The target was acylphosphatase from Mycobacterium tuberculosis, a small enzyme that hydrolyzes acyl phosphates. Its site consisted mainly of two loops, bordered by strand and helix residues, and the binder was an antibody Fv.

Target sequence: MSAPDVRLTAWVHGWVQGVGFRWWTRCRALELGLTGYAANHADGRVLVVAQGPRAACQKLLQLLQGDTTPGRVAKVVADWSQSTEQITGFSER

Starting Fv: VH: EVQLVQSGAEVKKPGSSVKVSCKASGYTFTDYWMHWVRQAPGQGLEWIGEIVPEFDSTKYNQKFKDRATLTVDKSTSTAYMELSSLRSEDTAVYYCARLGGPDLGLAYDVWGQGTLVTVSS VL: DIQMTQSPSSVSASVGDRVTITCKASQSVSYFLAWYQQKPGKSPKLLIYKAGTLASGVPSRFSDSGSGTDFTLTISSLQPEDFATYFCQQGARLPFTFGGGTKVEIK

Nothing was measured in the laboratory: all structures and effects on binding were computed. Antibody residues carry H: or L: for the heavy or light chain and are numbered sequentially along each chain, while residues without a prefix belong to the target. Each trial was compared with the parent sequence, the best design up to that point.

## Trial 1: H:K59W

H:K59W left predicted affinity about the same and was not kept. In CDR-H2, H:Lys59 had formed a salt bridge with Asp67 while lying near the like charge of Arg72. Tryptophan instead rested against Gln65, Gly66 and Asp67, and L:Arg93 gained contact with Thr68. Added packing and reduced repulsion may have offset the lost salt bridge.

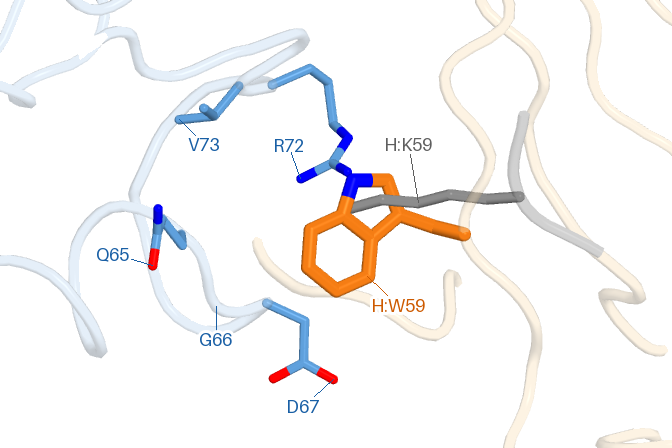
H:K59W, with the old side chain in gray, the new one in orange, and target residues including Asp67 and Arg72 in blue. Only one of the repeated predictions is pictured each time, with dashes for its possible hydrogen bonds; only those that persist from model to model count as bonds in the text.

## Trial 2: H:W33F/H:L99A/L:R93Y

The combination H:W33F/H:L99A/L:R93Y was predicted to impair binding and was dropped. H:Trp33 in CDR-H1 had touched Gly14, Trp15, Arg72, Val73 and Ala74, while H:Leu99 in CDR-H3 lay against Trp15 and L:Arg93 in CDR-L3 grazed Asp67. The mutant could not be placed reliably on the target. Shrinking two neighbors of Trp15 perhaps removed too much packing, but no single mutation could be blamed.

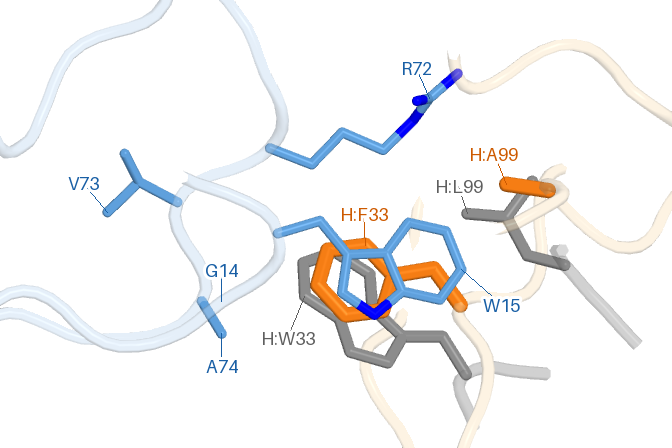
H:W33F/H:L99A beside Gly14, Trp15, Arg72, Val73 and Ala74.

## Trial 3: H:L106G

H:L106G came out behind in the prediction, so the parent sequence stayed. The CDR-H3 leucine had contacted both Trp15 and Arg72, and without it the binding geometry was uncertain. Glycine offers no side chain for packing and may also have loosened the loop.

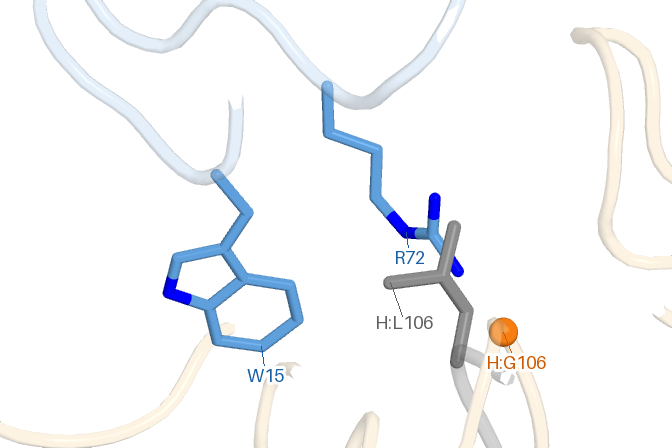
H:L106G with Trp15 and Arg72.

## Trial 4: H:Y32L

The calculation was indifferent to H:Y32L, which was set aside. In CDR-H1, leucine settled against Trp15, which tyrosine had only brushed. Elsewhere, L:Arg93 gained a hydrogen bond to the Thr68 backbone and H:Phe55 lost contact with His13, so small gains and losses may have cancelled.

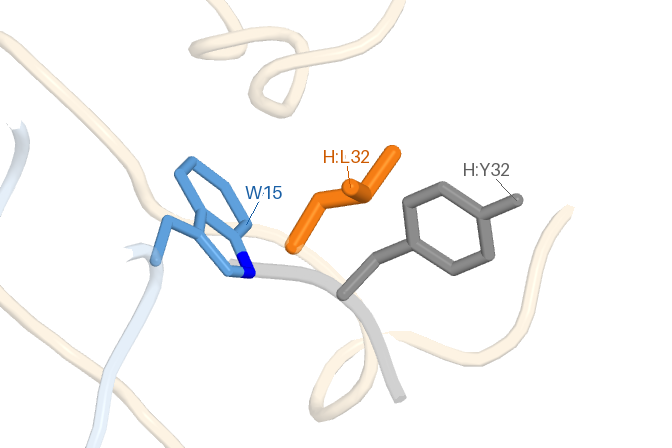
H:Y32L next to Trp15.

## Trial 5: H:W33D

Predicted affinity fell with H:W33D, and the mutation was discarded. The broad indole had spanned Gly14 and Trp15 on one side and Arg72 through Ala74 on the other. Aspartate gave no dependable model of the complex. A small carboxylate, costly to bury, probably could not replace that surface even with Arg72 nearby.

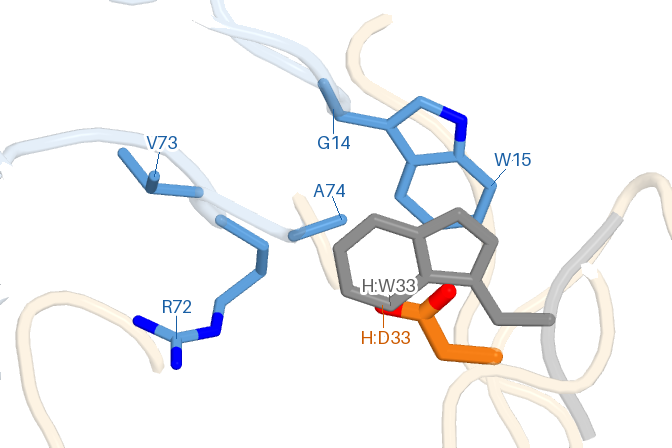
H:W33D among Gly14, Trp15, Arg72, Val73 and Ala74.

## Trial 6: H:V52Y

Predicted affinity rose sharply with H:V52Y, which entered the parent sequence. Like valine, this CDR-H2 tyrosine lay against Ala74, and the contact changes occurred elsewhere. Trp15 gained a hydrogen bond with the H:Asp31 backbone and packing from H:Tyr32, and H:Lys59 no longer sat close to Arg72. Contacts from H:Trp33 to Gly14 and from L:Leu94 to Arg72 disappeared. The larger ring may have seated the Fv more favorably around Trp15, an example of how a mutation can act beyond its immediate partner.

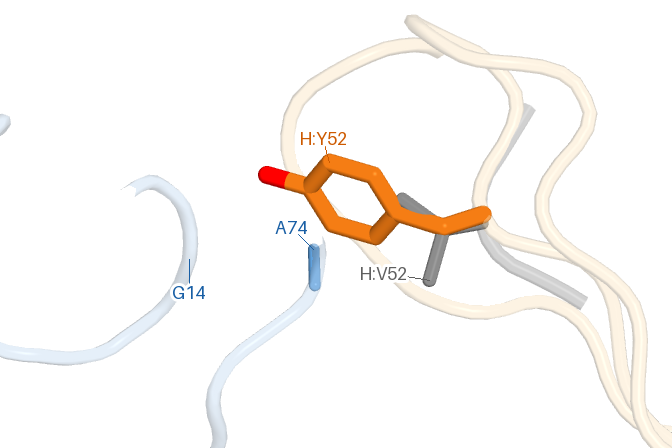
H:V52Y with Gly14 and Ala74.

## Trial 7: H:W33F/H:F55Y/L:T53N

H:W33F/H:F55Y/L:T53N was slightly favored by the calculation, and all three mutations were carried forward. H:Phe33 retained the contacts with Trp15, Arg72 and Ala74 but gave up Val73. In CDR-H2, H:Tyr55 replaced packing against His13 with a hydrogen bond, kept Lys75 and added Ala74. Neither residue at L:53, in CDR-L2, touched the target consistently.

H:Lys59 picked up hydrogen bonds to the Gln65 and Gly66 backbones and paired with Asp67, while the H:Asp31 bond to Trp15 was lost. The small benefit could not be assigned to any one mutation.

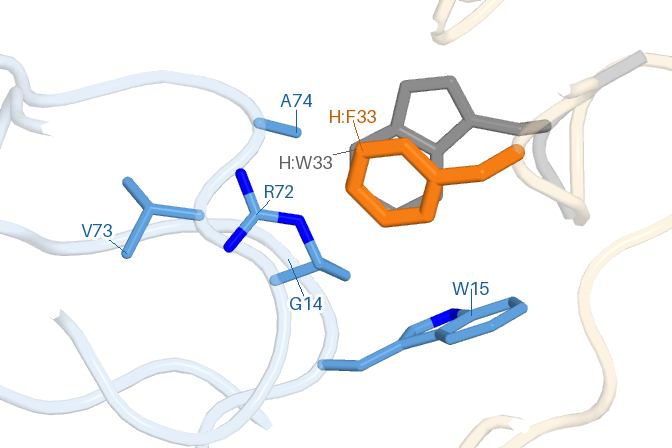
H:W33F beside Gly14, Trp15, Arg72, Val73 and Ala74.

## Trial 8: L:A92Y/L:R93Y

The CDR-L3 pair L:A92Y/L:R93Y was predicted to improve binding and became part of the parent sequence. L:Tyr92 only skimmed Thr69 and Pro70, as alanine had, and L:Tyr93 took over the arginine's packing against Thr68. H:Lys59 lost its bond to Gly66 but also an unfavorable approach to Arg72. These contacts did not clearly explain the gain.

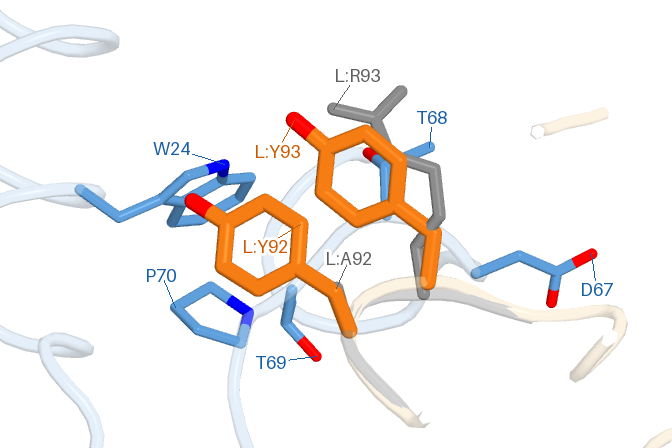
L:A92Y/L:R93Y near Trp24, Asp67, Thr68, Thr69 and Pro70.

## Trial 9: H:Y55F/H:L99A

H:Y55F/H:L99A came out level in the prediction and was not adopted. H:Phe55 exchanged the His13 hydrogen bond for packing, and H:Ala99 still reached Trp15 but no longer Arg72. New contacts may have compensated: H:Glu50 packed against Arg72, H:Lys59 bonded to the Gly66 backbone, and L:Tyr93 hydrogen-bonded to Trp24.

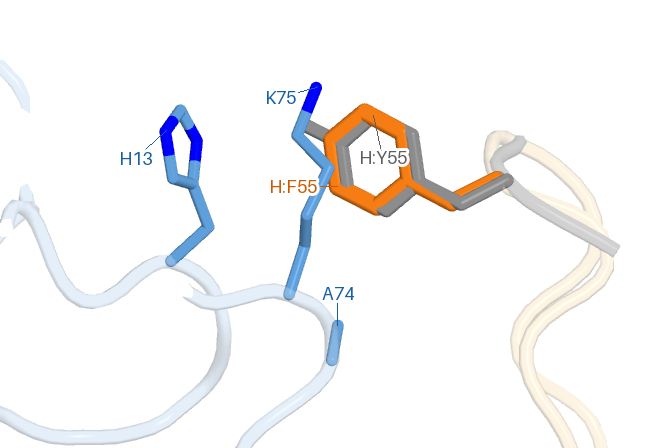
H:Y55F with His13, Ala74 and Lys75.

## Trial 10: L:Y93V

With L:Y93V, predicted affinity held steady, and tyrosine was retained. Valine likewise leaned on Thr68, which suggested that this contact did not require an aromatic ring. H:Lys59 recovered its Gly66 bond but again lay near the positive charge of Arg72.

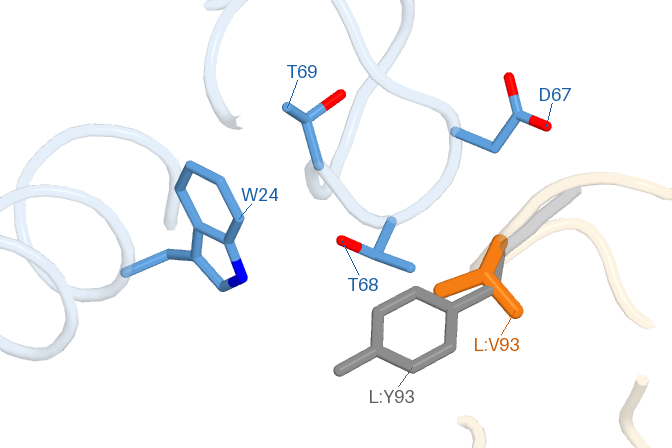
L:Y93V near Trp24, Asp67, Thr68 and Thr69.

## Trial 11: H:K59D/L:F96Y

The calculation strongly disfavored H:K59D/L:F96Y, and both mutations were rejected. H:Lys59 had bonded to the Gln65 backbone and paired with Asp67. Aspartate formed a salt bridge with Arg72 instead, but placed a negative charge beside Asp67. In CDR-L3, L:Phe96 had packed against Arg72, whereas tyrosine hardly reached it or Gly71.

Although H:Glu50 gained packing with Arg72, H:Tyr55 lost its His13 bond, H:Leu99 lost Arg72 and H:Leu106 lost Trp15. Repulsion and disturbed packing were both plausible causes, and this trial could not separate them.

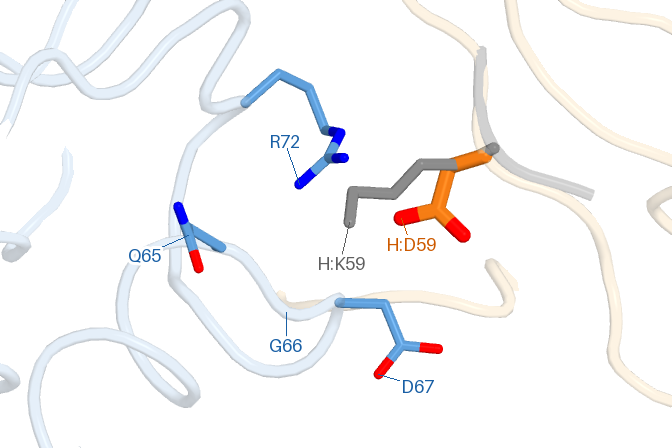
H:K59D with Gln65, Gly66, Asp67 and Arg72.

## Trial 12: L:Y93R

The reversion L:Y93R came out slightly behind in the prediction and was not kept. Arginine preserved the packing against Thr68, and H:Lys59 gained a bond to Gly66, so no lost contact accounted for the decline. Since valine had matched tyrosine, a mild preference for an uncharged residue was a reasonable inference.

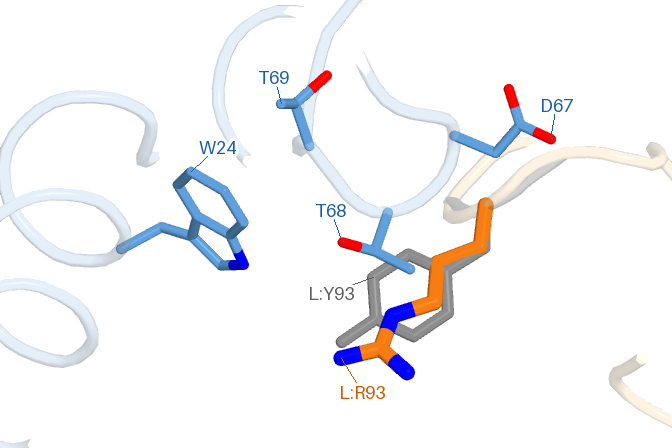
L:Y93R beside Trp24, Asp67, Thr68 and Thr69.

## Trial 13: H:Y55F

On its own, H:Y55F made no appreciable difference to predicted binding, leaving the parent sequence in place. Phenylalanine kept Ala74 and Lys75 and packed against His13 in place of the hydrogen bond. The hydroxyl thus appeared dispensable, and comparison with trial 9 implied that H:L99A had cost little there.

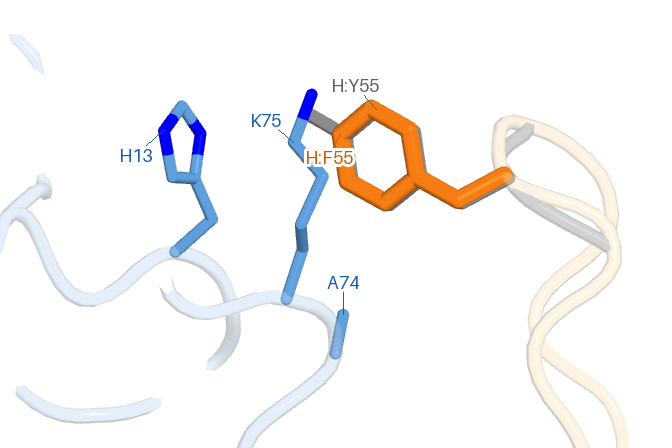
H:Y55F alongside His13, Ala74 and Lys75.

## Trial 14: H:Y32W/H:E50Y/L:F96N

Predicted affinity fell steeply with H:Y32W/H:E50Y/L:F96N, and none of these mutations was retained. H:Trp32 maintained contact with Trp15. In CDR-H2, H:Tyr50 traded the glutamate's salt bridge with Arg72 for a hydrogen bond to the Val73 backbone, while L:Asn96 replaced aromatic packing against Arg72 with a hydrogen bond. L:Tyr93 also lost Thr68.

Further new bonds, including one from the L:Gly91 backbone to Arg72, did not rescue the design. Depriving Arg72 of both its countercharge and a neighboring ring was a likely cause, although neither change was tested alone.

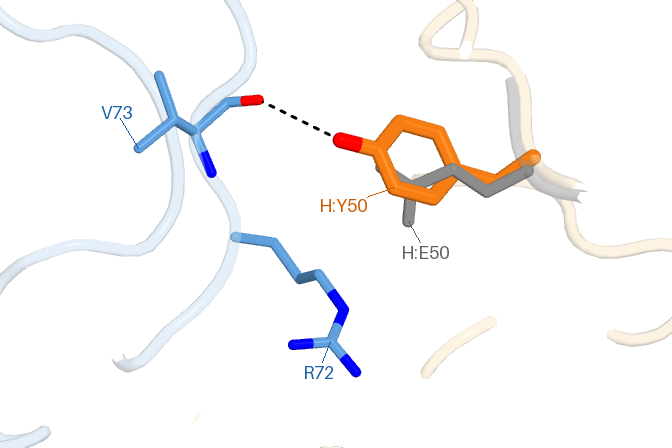
H:E50Y with Arg72 and Val73.

## Trial 15: H:Y55F/L:Y93R

Together, H:Y55F/L:Y93R were predicted to impair binding and were dropped. H:Phe55 kept Ala74 and Lys75 but no longer engaged His13. L:Arg93 still packed against Thr68 and added a bond to its backbone, while H:Lys59 lost its salt bridge with Asp67. These losses may explain why the pair fared worse than either reversion alone.

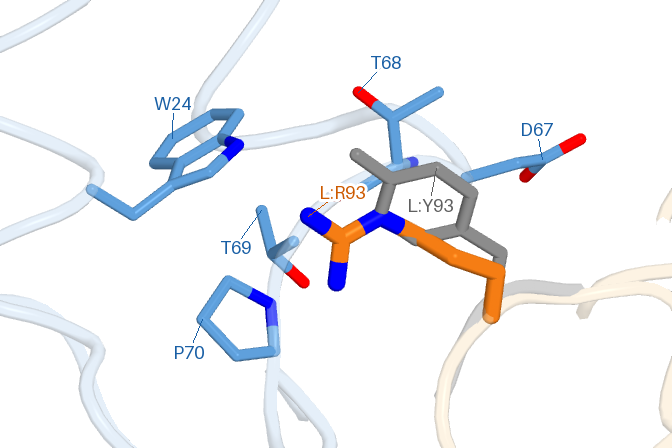
L:Y93R with Trp24, Asp67, Thr68, Thr69 and Pro70.

## The resulting design

The best design was that of trial 8, which carried H:W33F/H:V52Y/H:F55Y/L:T53N/L:A92Y/L:R93Y and came out far ahead of the start in the prediction.

Final Fv: VH: EVQLVQSGAEVKKPGSSVKVSCKASGYTFTDYFMHWVRQAPGQGLEWIGEIYPEYDSTKYNQKFKDRATLTVDKSTSTAYMELSSLRSEDTAVYYCARLGGPDLGLAYDVWGQGTLVTVSS VL: DIQMTQSPSSVSASVGDRVTITCKASQSVSYFLAWYQQKPGKSPKLLIYKAGNLASGVPSRFSDSGSGTDFTLTISSLQPEDFATYFCQQGYYLPFTFGGGTKVEIK

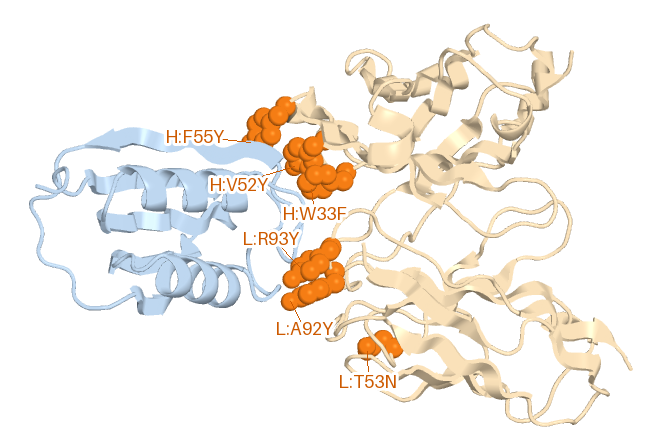
The final complex, with the target in pale blue, the binder in pale orange and side chains that differ from the start as orange spheres.

The predictions favored a binder that surrounded Trp15 and Arg72 with nonpolar side chains. An aromatic residue at H:33 and leucine at H:106 touched both, while H:Glu50 and L:Phe96 gave Arg72 a countercharge and a ring. Tyrosine at H:52, against Ala74, brought the largest predicted gain. Around this core, H:55 accepted phenylalanine or tyrosine, H:59 accepted lysine or tryptophan beside Asp67, and L:93 did slightly better with tyrosine or valine than with arginine.

The calculations argued against aspartate at H:33, glycine at H:106, and combinations that put an acid beside Asp67 or stripped Arg72 of its partners. They also favored judging mutations in context, since each of the three that fared poorly together in trial 2 was tolerated in a later design containing H:Tyr52.